Designing a minibinder for a bacterial nucleotidyltransferase domain protein

The target is a bacterial polymerase beta nucleotidyltransferase domain-containing protein.

Target sequence: MPKREIAELDLSPRHLAVLRQLLAQYAPQAQVWVYGSRVTGGAHEGSDLDIVLRNPANLNQAIAVWCDLQEALRESDLPMLIDLHDWARLPPEFQRNIERAYVELQPGDEA

Starting binder: MLTEKEKKEKFEKIEFWYKKAAEKLKERIKKNKKDERAKKYLLYAEFYYNYGGKNIKDDDDINFLYSVMKMYYRVFMRQ

Structure prediction before any mutation:
């Protein structure tokens, strides 16, 4: 199944809570997917956290608050590198790779 | 809204950060051809710089590119 359950996300409950709070505060309307090794396996405590923001109302429209969220994540207590991307700015090949296996942390707002 | 001077200054920094990060990432790949993390970030950096830089539509695209290249530079050059 391409969409995996949150239980399959390799991220501590404490770090997940911090991440979800920042996502809801800074980008509440964005759909948020996590992908990469923390979803597919092979991750450990120091592994990067790969995240993409999607605009569920229009997948071709970039997320205006991307820079604000990136700054907030960088200043947070999260210890790993957060590799944050914007779906609308990714090439189709990268989009297809992400679609193969992801965890949805936040559904966003469909217009 | 960015002035033309501000755009020029941002593009100069974007270019500097990209070149430095890409050089470091290429060096890591030469030392270890199995460095998949370095390969991943080099692909992102090259895509954003070359495609993103050629497809700028507004100031948000410039600010996005500025923030991404600054982050990659900090991660790979300040360690």
């Amino acid at each position: 199944m391409p969409k995996r359950e949150i239980a399959e996300l390799d991220l501590s409950p404490r770090h997940l809570a911090v991440l979800r709070q920042l996502l809801a505060q800074y980008a509440p309307q964005a759909q948020v997917w996590v992908y990469g090794s923390r979803v597919t396996g092979g991750a450990h405590e120091g592994s990067d956290l790969d995240i993409v923001l999607r605009n569920p109302a229009n997948l071709n429209q970039a997320i205006a608050v991307w820079c604000d969220l990136q700054e907030a994540l960088r200043e947070s207590d999260l210890p790993m590198l957060i590799d944050l991307h914007d779906w609308a700015r990714l090439p189709p090949e990268f989009q297809r790779n992400i679609e193969r296996a992801y965890v949805e942390l936040q559904p966003g707002d469909e217009a | 809204m960015l002035t033309e001077k501000e755009k020029k200054e941002k593009f100069e920094k974007i270019e500097f950060w990209y070149k430095k990060a890409a050089e470091k990432l290429k060096e890591r790949i030469k030392k270890n051809k199995k460095d998949e993390r370095a390969k991943k970030y080099l692909l992102y950096a090259e895509f954003y710089y070359n495609y993103g830089g050629k497809n700028i539509k507004d100031d948000d695209d410039i600010n996005f590119l500025y923030s991404v290249m600054k982050m990659y530079y900090r991660v790979f050059m300040r360690q």

Every structure and binding outcome here comes from computation, not from experiment.

Q: The starting binder is the first baseline. Its Y44 hydrogen-bonds to target Y35 and rests against H85, L90 and F94, while its R74 lies near the target's own R74. What do Y44R and R74K do?

A: The variant is predicted to bind more weakly. R44 forms salt bridges with target D50 and D83 but keeps only F94 of its old partners, and K74 makes no lasting contact. The new charge pairs may not repay the lost ring.

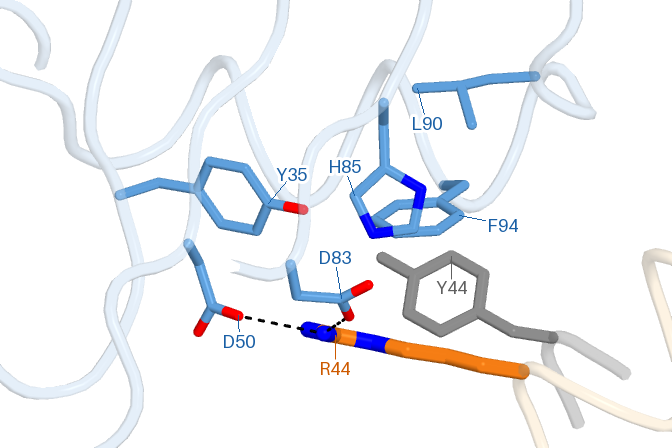
Y44R near target Y35, D50, D83 and F94, with the old side chain gray, the new one orange and target residues blue. In every panel, a dashed line is a polar contact in that particular model; the discussion ignores those that don't recur across predictions.

Q: In binder helix 3, F64 lies against target W66 and R89, and M71 grazes target Q70, L81, I82 and D83. How do F64Q and M71K fare?

A: Predicted binding is far weaker. Q64 keeps its neighbors and hydrogen-bonds to target R89, while K71 bonds to target Q70 and pairs with D83. Lost aromatic packing is a plausible cause, though neither replacement is tested alone.

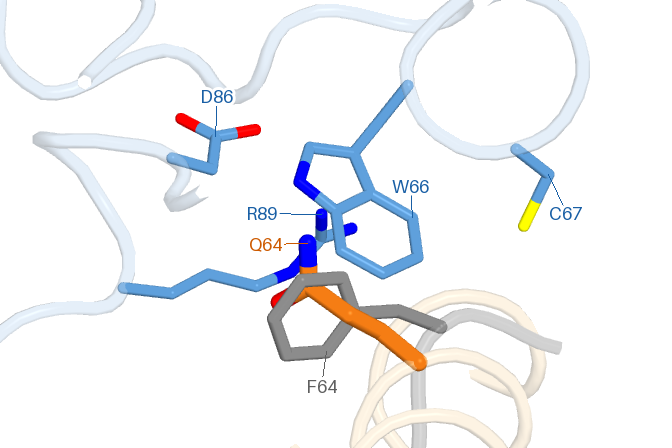
F64Q beside target W66 and R89.

Q: Binder Y48 packs against and hydrogen-bonds to target H85, while S67 brushes target W66, C67 and Q70. What follows from Y48L and S67M?

A: This variant is predicted to bind much more weakly, with no reliable placement on the target. Leucine cannot supply the hydrogen bond, and methionine may fit poorly.

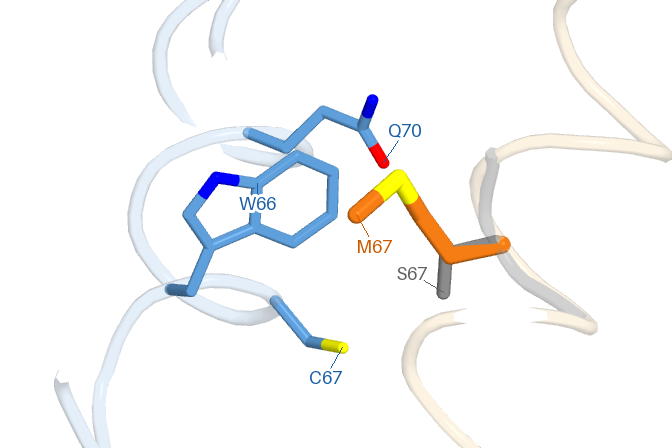
S67M overlaid on the baseline pose, by target W66, C67 and Q70.

Q: Binder R37 forms a salt bridge with target D48, and binder Y72 hydrogen-bonds to target D83. What about R37A with Y72F?

A: Much weaker binding is predicted, and the pose is uncertain. Both replacements remove a group that engages a target aspartate, so either could be responsible.

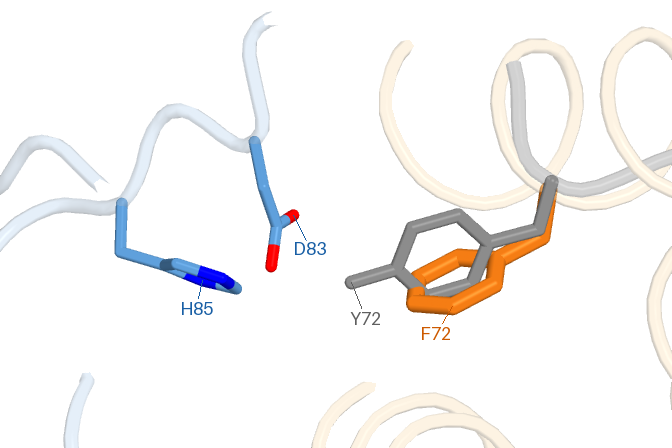
Y72F overlaid on the baseline pose, by target D83 and H85.

Q: Binder R37 pairs with target D48, while binder D60 skims target R89 and D61 pairs with it. How do R37F, D60S and D61L perform?

A: The variant is expected to bind far more weakly and cannot be docked with confidence. Giving up salt bridges on both contact helices probably contributes.

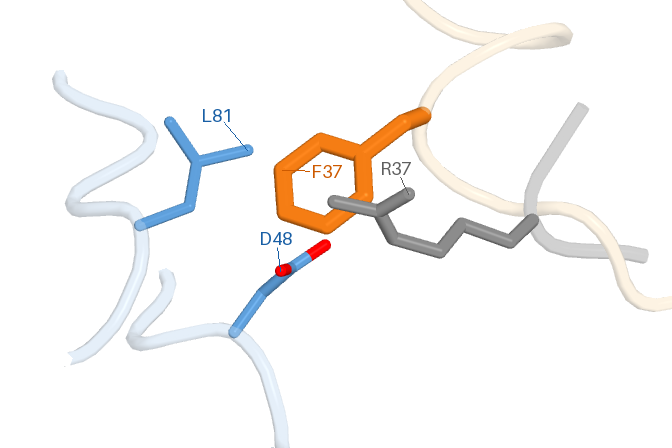
R37F overlaid on the baseline pose, by target D48 and L81.

Q: Binder K40 pairs with target D48 and D50, D61 pairs with target R89, and F64 contacts target W66 and R89. What happens with K40R, D61E and F64L?

A: Modelled binding is far weaker, without a dependable pose. The charges are preserved, which points to longer side chains or the missing ring as possible causes.

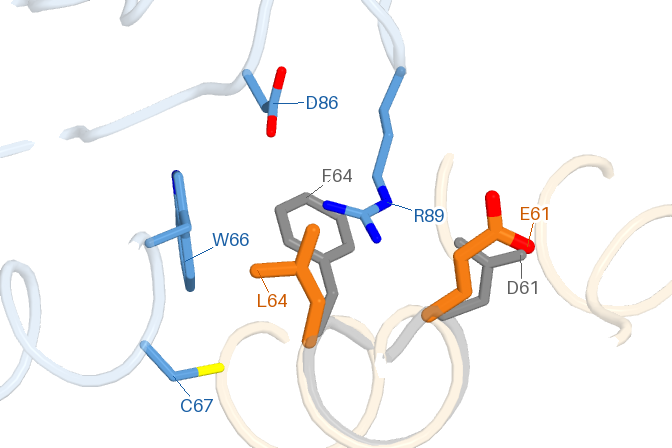
F64L and D61E overlaid on the baseline pose, by target W66 and R89.

Q: Binder F64 sits against target W66 and R89, whereas the binder's terminal Q79 has no steady partner. What do F64H and Q79E bring?

A: The binder is predicted to hold more weakly. H64 keeps the same neighbors, but binder Y44 loses its bond to target Y35 as nearby packing shifts. A smaller, more polar ring may suit this patch less well.

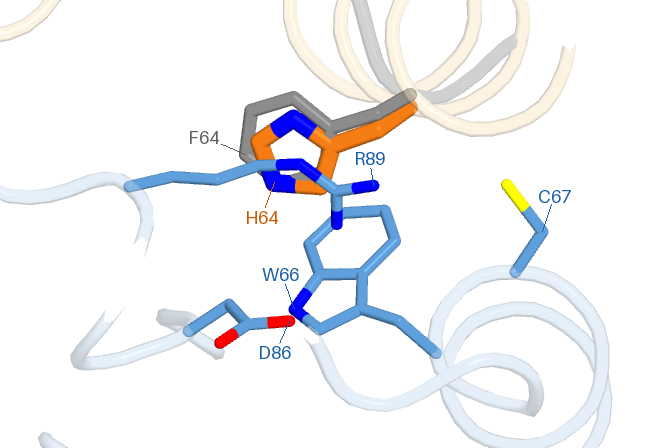
F64H beside target W66 and R89.

Q: Suppose R37A is combined with Y72N, again altering the binder's links to target D48 and D83. What results?

A: Computed binding is much weaker, and no trustworthy pose emerges. Asparagine can hydrogen-bond but may be too short to reach target D83, and the missing arginine could also explain the result.

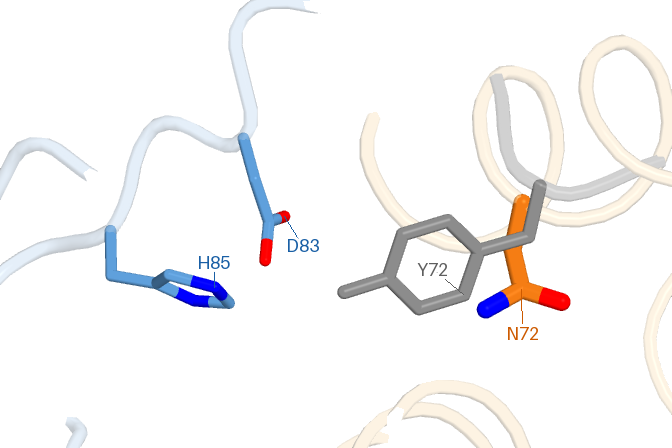
Y72N overlaid on the baseline pose, by target D83 and H85.

Q: Binder R37, Y48 and Y72 engage target D48, H85 and D83, respectively. How does a variant with R37K, Y48W and Y72T compare?

A: It is predicted to bind far more weakly, with its placement unresolved. These polar contacts may depend on reach and geometry as well as chemical type.

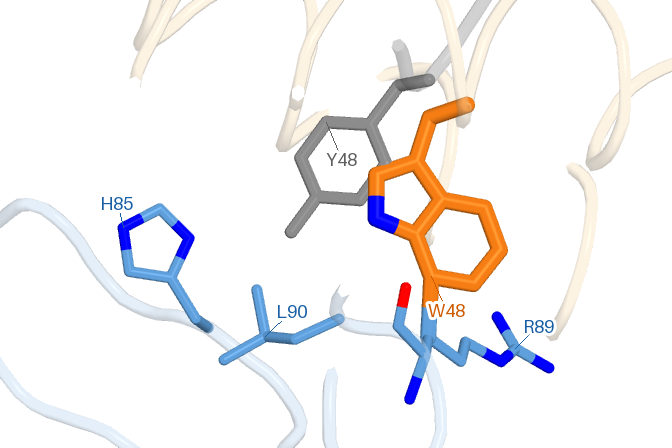
Y48W near target H85, R89 and L90.

Q: Binder A21 in helix 1 and K39 in helix 2 have no steady target partners, and L43 only grazes target F94. What comes of A21V, K39R and L43A?

A: This variant is predicted to bind more tightly and becomes the baseline, carrying all three replacements forward. V21 and R39 still lack partners, and A43 stays in light contact with target F94. The contacts do not explain the gain.

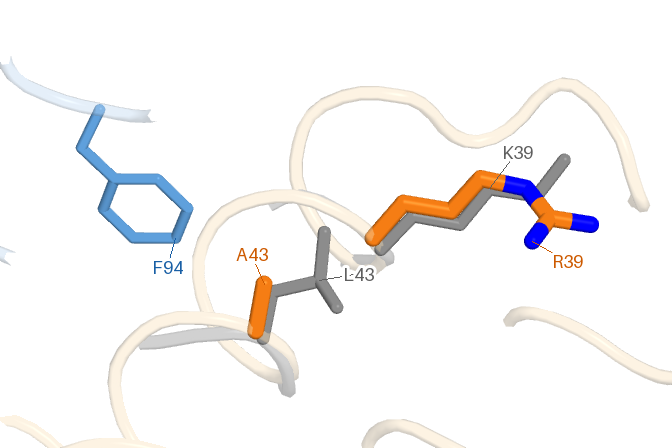
L43A and K39R, with target F94.

Q: Binder G53 has no regular target contact, S67 brushes target W66 and C67, and binder R74 is near target R74. What is the effect of G53L, S67Q and R74K?

A: Predicted binding weakens sharply. Q67 settles against target C67, while L53 and K74 stay unengaged. Binder K40 and Y41 gain bonds to target D83, but the hydrogen bonds from Y41 to target D48 and Y44 to target Y35 disappear. Helix 2 may be seated less favorably.

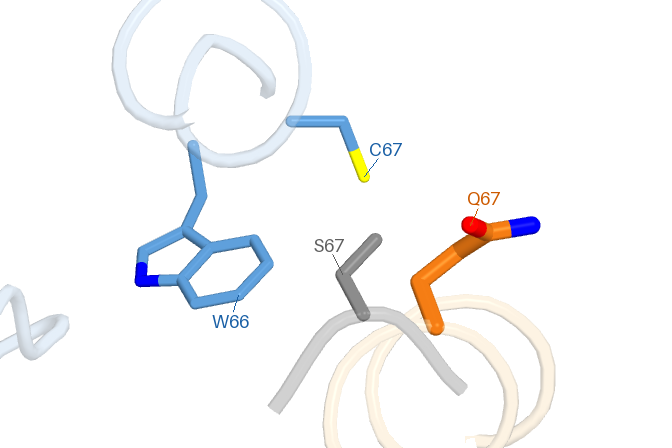
S67Q beside target W66 and C67.

Q: Binder F47 lies against target L90 and P91, and V68 against target W66. How do F47H and V68I fare?

A: Tighter binding is predicted, and both replacements join the baseline. H47 keeps contact with target P91 and hydrogen-bonds to the backbone of target R89, while I68 still meets target W66. The new bond, fuller hydrophobic packing or both may account for it.

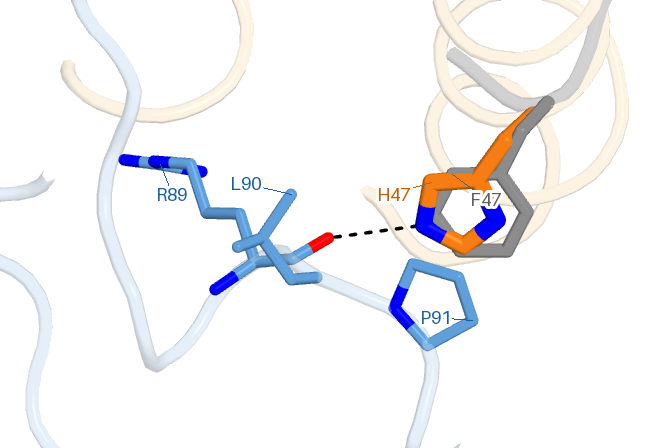
F47H beside target R89, L90 and P91.

Q: Binder K40 pairs with target D48 and D50, and S67 skims target W66, C67 and Q70. What about K40R with S67Y?

A: The variant is predicted to bind more weakly. R40 adds a salt bridge to target D83, and Y67 leans on target W66 and C67. These added contacts leave the decline unexplained.

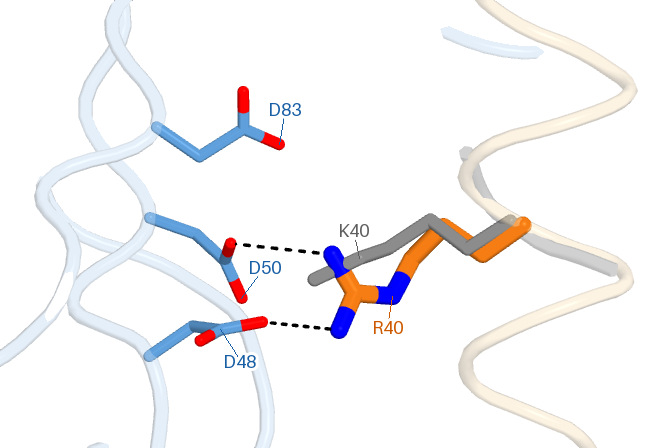
K40R among target D48, D50 and D83.

Q: Binder Y41 hydrogen-bonds to target D48 and lies against D48, L81 and D83. Binder H47 engages target R89 and P91, and S67 grazes the target's W66 patch. What do Y41R, H47I and S67Y do?

A: The model predicts much weaker binding. R41 pairs with target D48, I47 meets target P91 and F94, and Y67 covers the patch and bonds to target E71. The likely costs are the lost Y41 packing and H47 hydrogen bond, along with binder Y44 trading target Y35 for D50.

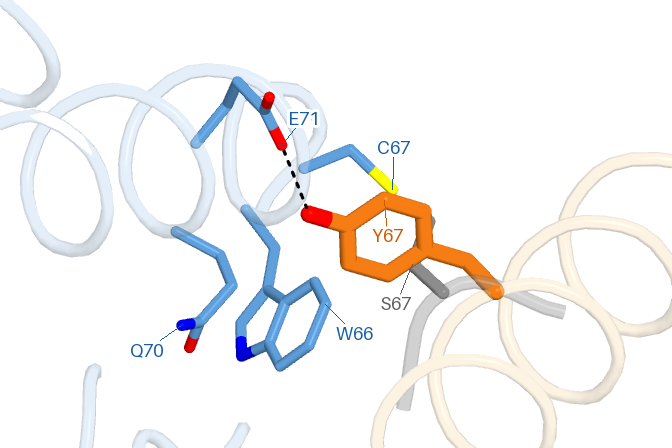
S67Y beside target W66, C67, Q70 and E71.

Q: Binder S67 lightly contacts target W66, C67 and Q70, M71 brushes target Q70 and L81, and binder R78 has no stable partner. How do S67L, M71K and R78S compare?

A: Predicted binding is about the same, so the baseline stays. L67 rests against target W66, C67 and E71, K71 hydrogen-bonds to target Q70 and the I82 backbone, and binder S78 remains free. The cost of stripping water from lysine may offset the new contacts.

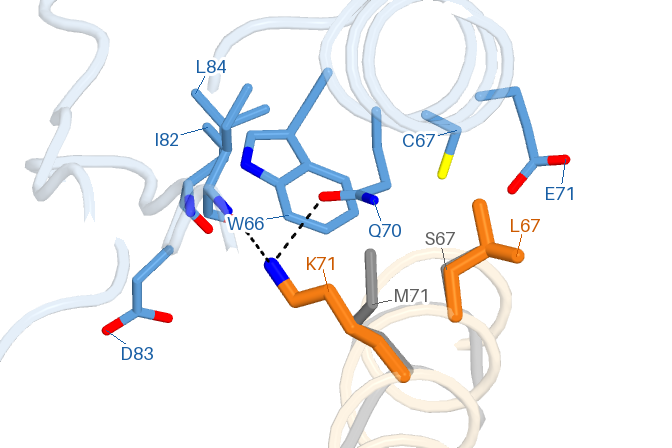
M71K and S67L near target W66, Q70, E71 and I82.

Q: What if S67L and M71K are made at those same lightly touching positions, with binder R78 retained?

A: Again predicted binding is essentially unchanged, and neither replacement is kept. The same contacts appear, plus a salt bridge from K71 to target D83. Comparing the two variants suggests that R78S matters little.

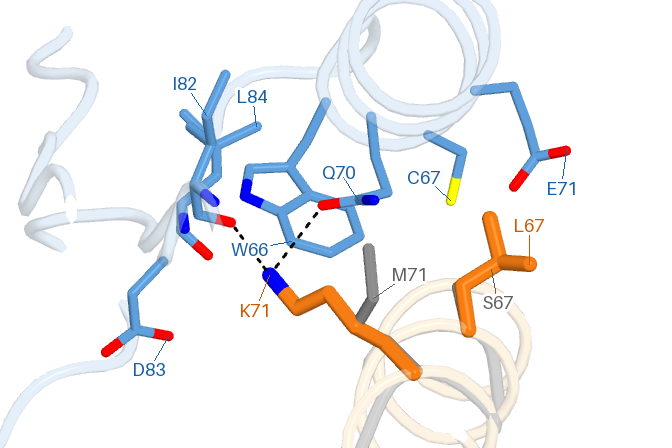
M71K and S67L near target C67, Q70, I82 and D83.

Q: Binder R37 pairs with target D48, H47 contacts target R89 and P91, and S67 skims target W66, C67 and Q70. What follows from R37M, H47R and S67V?

A: This variant is predicted to bind far more weakly and has no reliable pose. Methionine cannot form the salt bridge, and arginine may not fit where histidine does, but the effects cannot be separated.

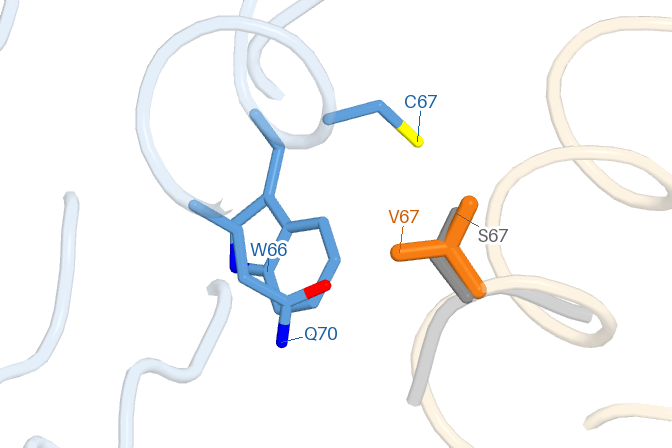
S67V overlaid on the baseline pose, by target W66, C67 and Q70.

The best design by prediction carries A21V, K39R, L43A, F47H and V68I: MLTEKEKKEKFEKIEFWYKKVAEKLKERIKKNKKDERARKYLAYAEHYYNYGGKNIKDDDDINFLYSIMKMYYRVFMRQ

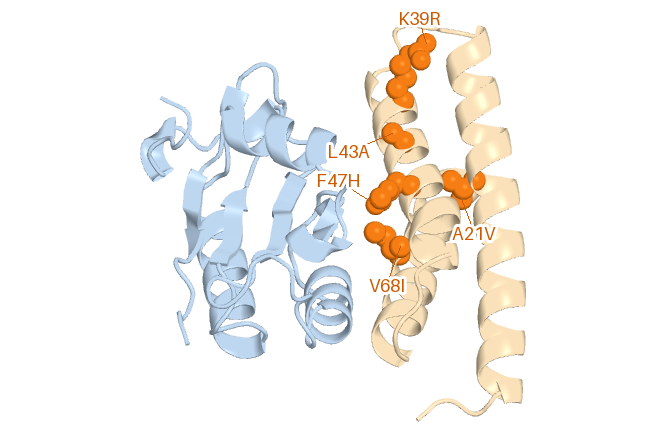
The final complex, with the target pale blue, the binder pale orange and side chains that differ from the start as orange spheres.

On binder helix 2, the predictions favor positive charges facing the target's acidic patch, with R37 at target D48 and K40 at target D48 and D50. They also favor tyrosines that both pack and hydrogen-bond: Y41 by target D48 and L81, Y44 by target Y35, H85, L90 and F94, and Y48 by target H85. Histidine at binder position 47 reaches the target R89 backbone, and a small alanine suffices at binder position 43.

On helix 3, they favor acidic D61 opposite target R89, aromatic F64 and branched hydrophobic I68 against target W66, the Y72 hydroxyl at target D83, and nonpolar V75 against target L81. Binder positions 67 and 71 tolerate leucine and lysine together, without benefit.

The predictions argue against replacing binder R37, F64 or these tyrosines, and against trading ring packing for extra charge pairs. Every variant combines replacements, so these preferences for single positions remain inferences.